# Designing a minibinder against transcription elongation factor GreAB

The target is transcription elongation factor GreAB from Rhodocyclales.

Target sequence: MLPQITLTTFDYERLHALLDSPAARGVAVADVLAEELDRAELLEPSELPADVVSMNSRLRFVFDPEPEVYEYTLSWPRDAGLDDGPRLSVFTPIGAALLGLRVGDTIDWTVPSGKSVRLRVTELLWQPESNGEDLGR

Starting binder: SEEEEKEELREALRELIEKMREEYGSEVLEVFFEFILEEIEGFTIEQYKKAIEYYEEKIEELEENGESLQQVLGAIHNQPVFVQ

Predicted complex (target, then binder):
């Protein structure tokens, strides 16, 4: 059973609009995202816990048990090419997996060969909702 | 034919991705190489052409600048099909 993720009502509506748009055509993770949205806990932006990965959050994660740290901003697809630091589109396997997790959460990614990795969110460096920028404006 | 062109492009893209897998692979990255190798099987001709151009450029960048796991991961994931 996949864990429930947490989203703001703002991100939920924009993600649904994105999934209904032509940009979602041919995107492998689009169906997975749609399913996650259907099960998400929805909160007002002001109610979002400070440790939830939201759209445009900057975060760190590892692939357990490896110690190497990866750092990305979770981005809308059209913004993934911006040059203000490394970004991952929500339309990627890792981006889709990170959305709505909390610091300390893990998620397993398994391919048909039986190989798997465990992704763990270790730190949320910046969250729009906690900083009062971008979303309120 | 279109089917012949599509198969030629598929094989060319597969070879580029396999080259990255051989040169830069790790236990962690193996899962993502397997994922992308499955995903490309269903690409259109246009998607194949765009992906080939992308990976050729990224392989050159990795060869010139050295590689880190984060750089290789970004190269695998930010290909045009996933960021448009």
């Amino acid at each position: 059973m996949l864990p429930q993720i947490t989203l703001t009502t703002f991100d939920y509506e924009r993600l649904h609009a994105l999934l209904d748009s032509p940009a979602a055509r041919g995107v492998a993770v689009a169906d997975v995202l749609a399913e996650e949205l259907d099960r998400a806990e929805l909160l007002e932006p002001s109610e979002l816990p400070a440790d939830v990965v939201s759209m445009n959050s900057r975060l760190r994660f590892v692939f357990d048990p490896e110690p190497e740290v990866y750092e990305y901003t979770l981005s809308w697809p059209r913004d993934a090419g911006l040059d203000d630091g490394p970004r991952l589109s929500v339309f990627t396997p890792i981006g889709a997996a990170l959305l709505g997790l909390r610091v300390g959460d893990t998620i397993d990614w398994t391919v048909p060969s039986g190989k798997s990795v465990r992704l763990r969110v270790t730190e949320l460096l910046w969250q729009p909702e906690s900083n009062g920028e971008d979303l309120g404006r | 034919s279109e089917e012949e062109e599509k198969e030629e492009l598929r094989e060319a893209l597969r070879e580029l991705i396999e080259k990255m897998r051989e040169e830069y692979g790790s236990e962690v990255l193996e899962v993502f190489f397997e994922f992308i190798l499955e995903e490309i099987e269903g690409f259109t001709i246009e998607q194949y052409k765009k992906a080939i151009e992308y990976y050729e450029e990224k392989i050159e960048e990795l060869e010139e600048n050295g590689e880190s796991l984060q750089q290789v991961l970004g190269a695998i994931h930010n290909q045009p099909v996933f960021v448009q």

All structures and binding effects here are model predictions, and experiments might show something different.

## Helix 4 and the C-terminal loop

The first candidate, H77N/V81I/V83I, ranks level with the starting design. Binder H77, on helix 4, lies against target T92, P93 and I94, and the smaller asparagine keeps only T92. In the binder's terminal loop, I81 finds no stable partner and I83 meets target A80 as valine did. The starting design remains the current lead.

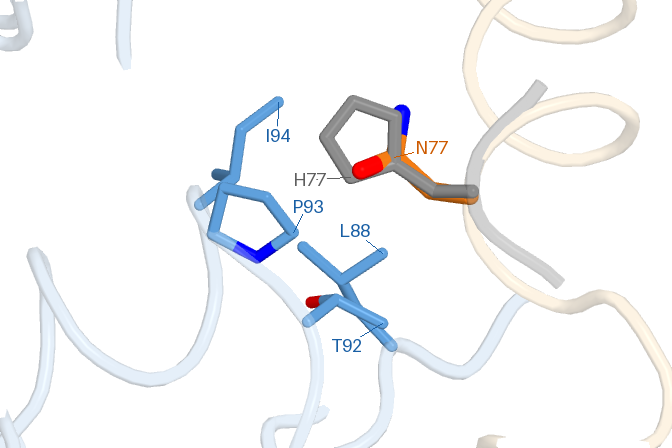
H77N near target L88, T92, P93 and I94, with the old side chain gray, the new one orange and target residues blue. Here and below, any dashes link polar atoms that lie close in one sampled model; the description keeps to bonds found in a majority of the models.

N78Y/F82Y also leaves the ranking essentially unchanged and is set aside. Binder N78 only grazes target R87 to S89, and tyrosine finds no hold there. Binder Y82 trades phenylalanine's contacts with target S89 and T92 for A23, P77 and F91, so the loop changes partners without evident gain.

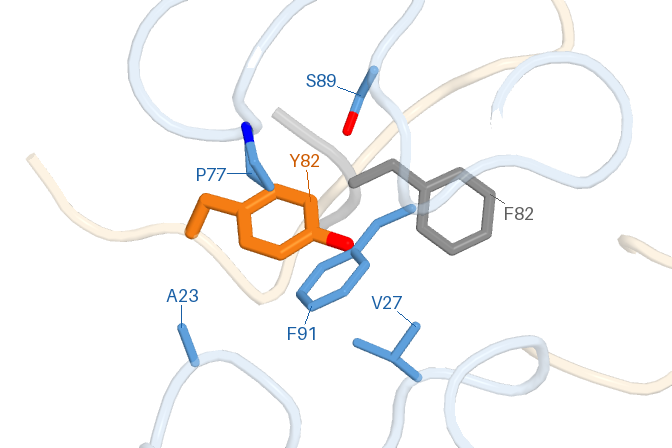
F82Y with target A23, V27, P77, S89 and F91, the old binder laid onto the new pose.

## Helix 2 and the aromatic contacts

With E34D, the binder is about as likely to bind as before, by the model. The shorter acid, on helix 2, keeps the hydrogen bond to target S113 but loses the salt bridge and side-chain contact with target K115. That pairing appears dispensable here, though the lead keeps its glutamate.

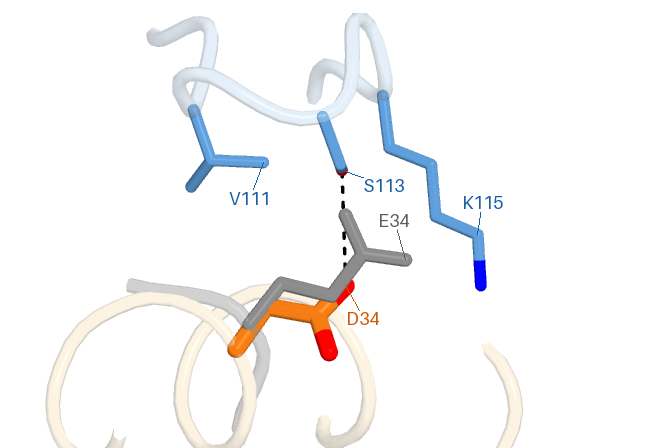
E34D beside target V111, S113 and K115.

F32V/E38Y/Q70R ranks far lower and is dropped. The model cannot place it reliably, so only the old contacts offer clues. Binder F32 covers target F63, I94 and V117, a hydrophobic patch that valine would probably underfill. Binder Q70 hydrogen-bonds with the target strand at E71 and Y72, while binder E38 merely brushes target P112. Changing F32 or Q70 looks costly, but the swaps cannot be separated.

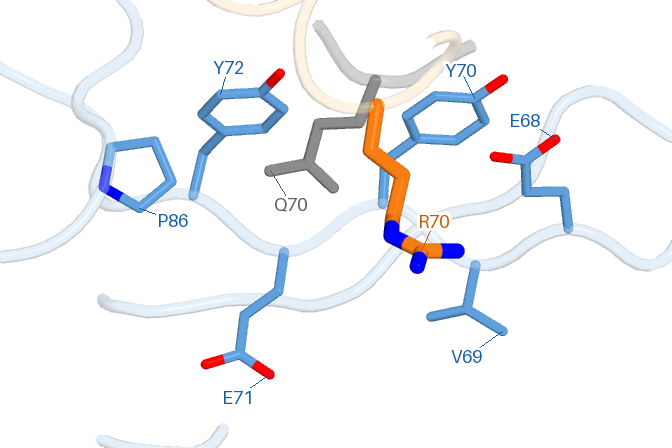
Q70R with target E68 through Y72 and P86.

F82H alone is predicted to bind much worse, with no dependable docking, and is discarded. Binder F82 rests against target T92 and makes a backbone hydrogen bond to S89. Histidine could make that same bond, so the likely problem is its smaller, more polar ring, in a site that accepts phenylalanine or tyrosine.

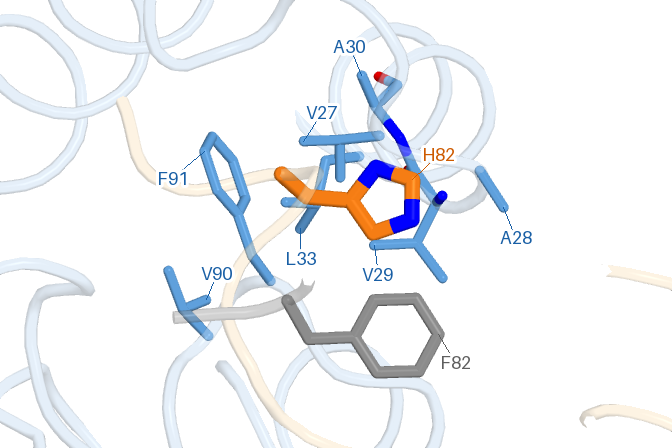
F82H near target V27, A28, V90 and F91, the variant laid onto the earlier design's pose.

## Helix 4 against the target's strands

E34D/E39H/L73M neither gains nor loses ground, and the lead stands. Binder M73 covers the same target F63, Y70 and I94 as leucine, as suits another flexible hydrophobic side chain. On helix 2, D34 now keeps the salt bridge to target K115 instead of the bond to S113. Binder H39 stays against target A28 and adds a hydrogen bond to the G26 backbone.

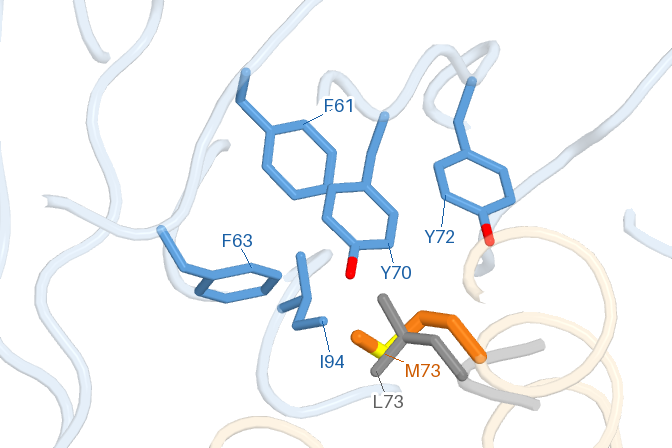
L73M among target F61, F63, Y70, Y72 and I94.

The ranking falls sharply for E38D/L73Q, which has no trustworthy modelled complex and is not kept. Glutamine would put a polar amide against target F63, Y70 and I94, with little to satisfy its hydrogen bonds. Since methionine is tolerated, polarity is a plausible cause, although E38D may contribute.

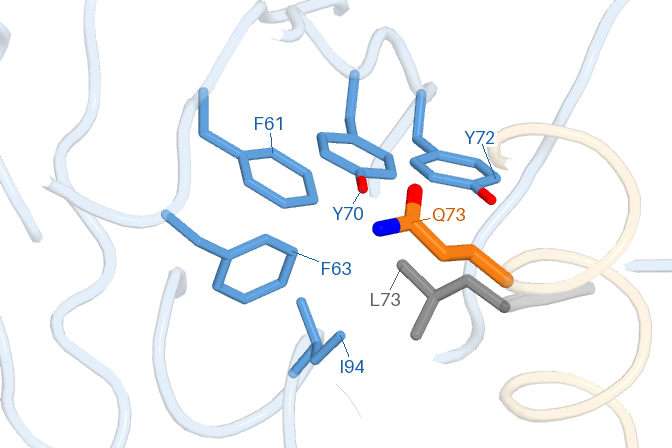
L73Q among target F61, F63, Y70, Y72 and I94, the variant laid onto the earlier design's pose.

G74L is predicted to bind better and becomes the current lead. Glycine on binder helix 4 hardly reaches target Y72, whereas leucine lies against Y72, P86 and L88. It probably fills an empty hydrophobic space, and it also favors a helix more than glycine does.

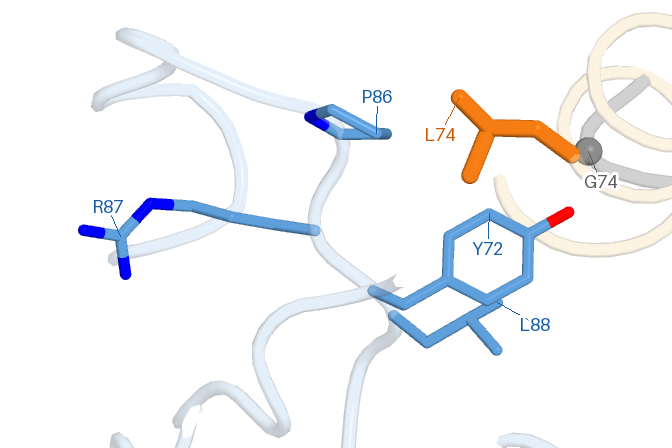
G74L with target Y72, P86, R87 and L88.

L69N/F82Y ranks alongside this new lead and does not replace it. Binder N69 retains leucine's contacts with target E68 and Y70 and adds a hydrogen bond to E68. Binder Y82 extends from target T92 to F91 and P93, with a backbone bond to S89. The added contacts bring no clear advantage.

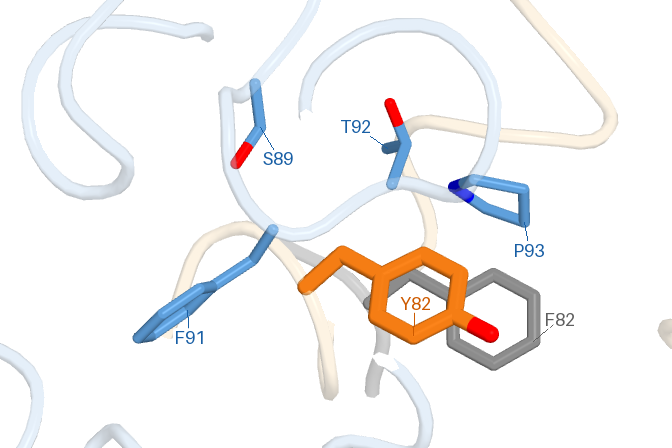
F82Y beside target S89, F91, T92 and P93.

On its own, L69N again makes no real difference to predicted binding, so leucine stays. The binder's asparagine hydrogen-bonds to target E68 and Y70. Position 69 seems to accept either polar or nonpolar contact, unlike what the results suggest for nearby position 73.

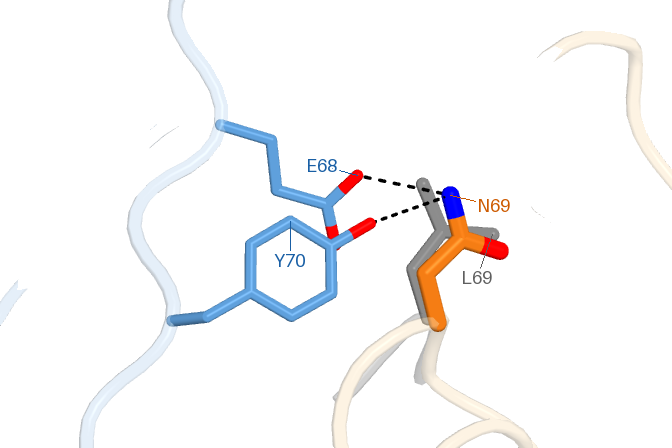
L69N next to target E68 and Y70.

## The contacts around target L88 and W109

E34Q/L74M is much less likely to bind, by the model, which cannot settle on a complex, and the lead is retained. Glutamine removes the binder's charge opposite target K115, something aspartate preserved. Methionine replaces the branched leucine that fits against target Y72, P86 and L88. Either could matter, though even glycine at 74 allowed docking, and the old contacts do not fully explain so large a drop.

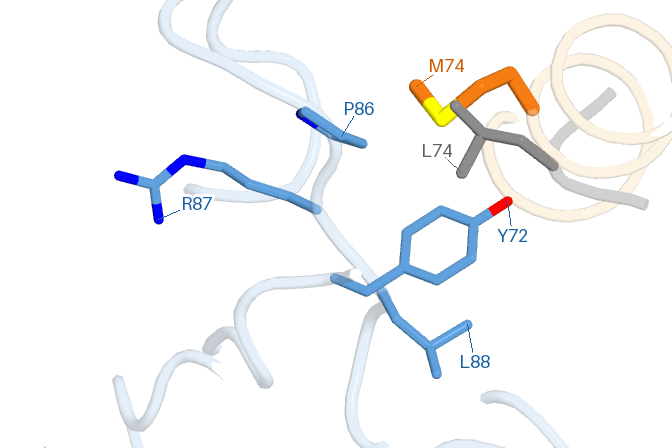
L74M with target Y72, P86, R87 and L88.

F35L/E38A also ranks far lower, has no reliable placement and is rejected. Binder F35, on helix 2, lies against target P93 and W109, and leucine may fit that surface poorly. But every candidate that changes binder E38 has fared badly, always with other swaps, so that glutamate may matter more than its slight contact with target P112 suggests.

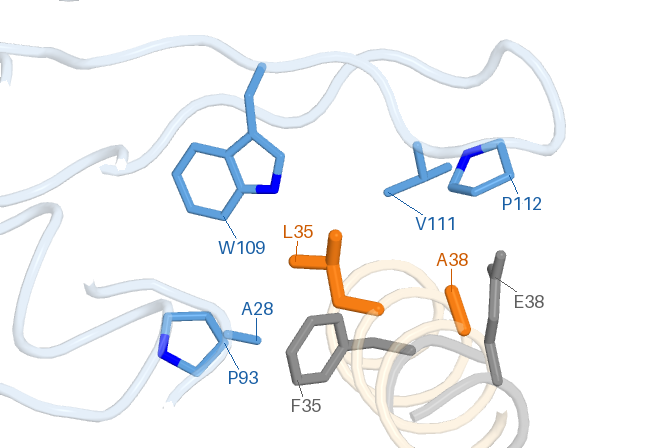
F35L/E38A near target A28, P93, W109, V111 and P112.

H77S holds about the same rank and is not adopted. In the current lead, binder H77 touches target L88, T92, P93 and I94, and serine keeps only T92. As with asparagine earlier, the histidine's wider contact seems to give little net benefit.

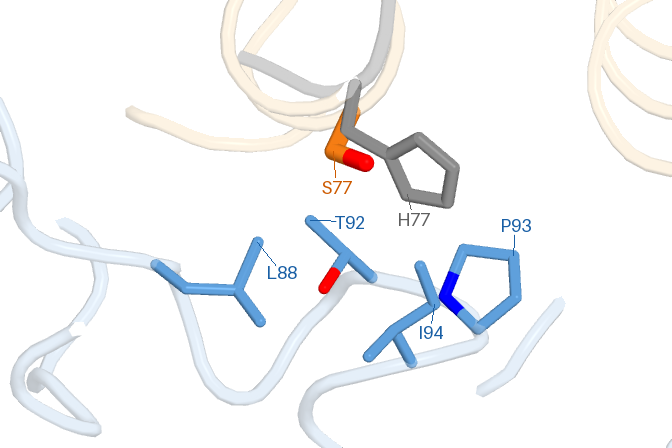
H77S beside target L88, T92, P93 and I94.

V31I/Q70N/V83I is predicted to bind worse, so the lead stays. Binder I31 keeps target W109, V111 and V117 but loses K115. Binder N70 preserves the hydrogen bonds to the target strand, yet the shorter amide no longer lies against target Y70. Binder I83 still meets target A80. The losses at 31 and 70 are the likelier causes, though neither is isolated.

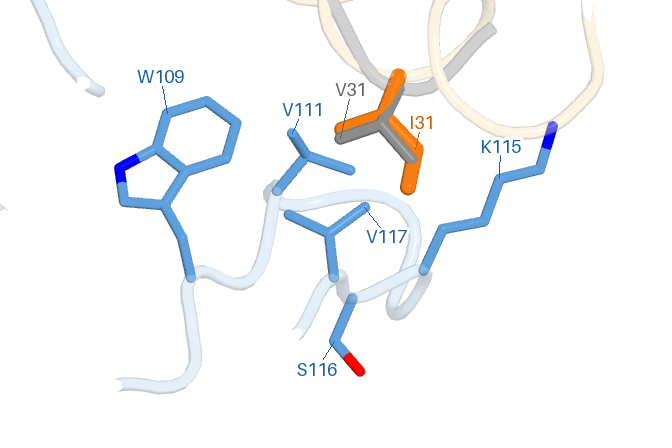
V31I with target W109, V111, K115, S116 and V117.

## Helix 2 and the edges of the interface

F35I/L69N ranks higher and takes over as the current lead. Binder I35 keeps target P93 and W109 and also reaches V111, while binder V31 gives up W109 and V111. N69 again hydrogen-bonds to target E68. Because L69N alone was neutral on the same lead, isoleucine probably drives the gain. An aromatic ring is evidently unnecessary at 35, and if leucine caused the earlier drop, shape rather than size would be the reason.

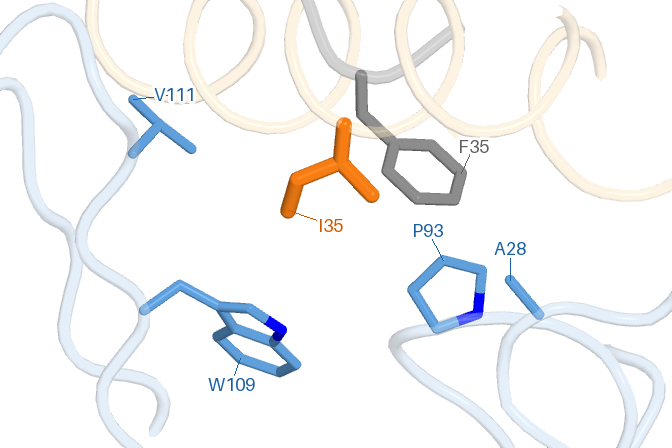
F35I near target A28, P93, W109 and V111.

The model finds V28I/I36L/F82Y more likely to bind, and all three swaps carry forward. On binder helix 2, I28 extends valine's contact with target F63 to E66 and V117, while L36 loses isoleucine's contact with target P93. Binder Y82 matches phenylalanine at target V27, S89, F91 and T92. Fuller coverage at 28 is an appealing explanation, but the credit belongs to the combination.

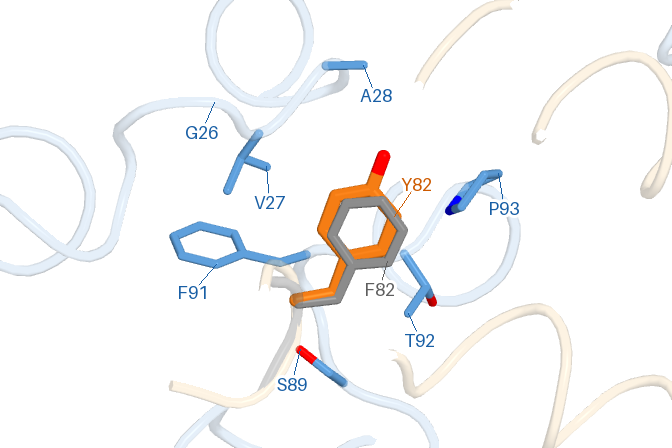
F82Y with target V27, S89, F91, T92 and P93.

E15G/H77S ranks higher too, and both swaps are kept. Position 15, on binder helix 1, has no lasting target contact before or after. Binder S77 again keeps only target T92, and binder V81 now meets target V27. H77S was neutral on an earlier lead, and these contacts do not explain the improvement.

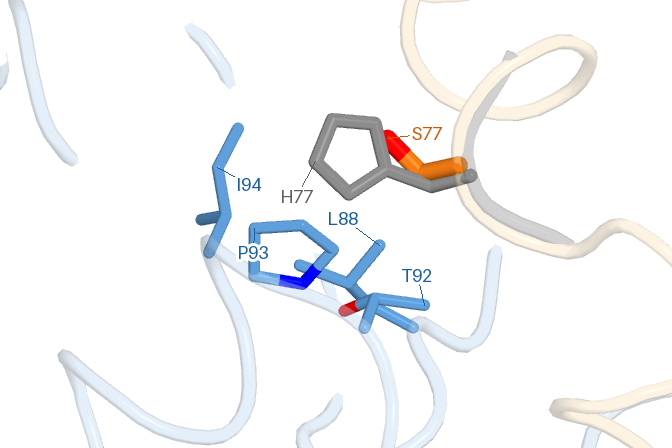
H77S with target L88, T92, P93 and I94.

## The complete interface

This last candidate is the best overall and ranks far above the start, with a confidently predicted interface. It carries E15G/V28I/F35I/I36L/L69N/G74L/H77S/F82Y.

Final binder: SEEEEKEELREALRGLIEKMREEYGSEILEVFFEILLEEIEGFTIEQYKKAIEYYEEKIEELEENGESNQQVLLAISNQPVYVQ

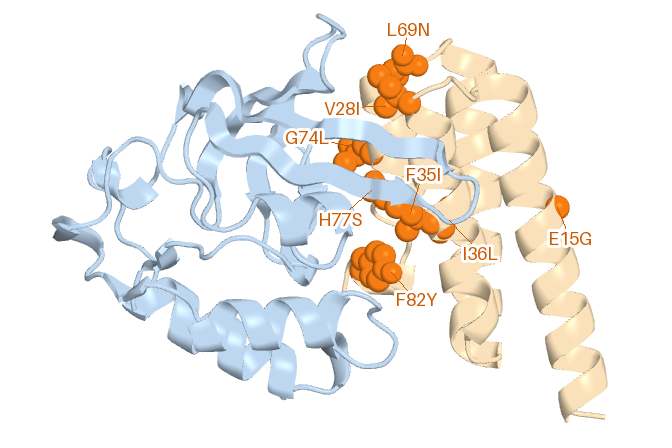
The final complex, with the target pale blue, the binder pale orange and side chains that differ from the start as orange spheres.

The predictions favor a hydrophobic face built from two binder helices. Helix 2 supplies I28, V31, F32 and I35 to the surface formed by target F63, I94, W109, V111 and V117. Helix 4 supplies leucine or methionine at 73, against target F63, Y70 and I94, and leucine at 74, against target Y72, P86 and L88. In the binder's loop, position 82 suits phenylalanine or tyrosine beside target V27, F91 and T92.

Around that face, the model favors an acid at binder 34 near target S113 and K115, and glutamine at binder 70 along the target strand at E71 and Y72. Binder 69 takes leucine or asparagine, and 77 can be small and polar.

Histidine at 82 is the clearest thing to avoid. Shrinking F32, making 73 polar, neutralizing E34, replacing Q70 or E38, and using isoleucine at 31, leucine at 35 or methionine at 74 also warrant caution, though each was tried only alongside other swaps.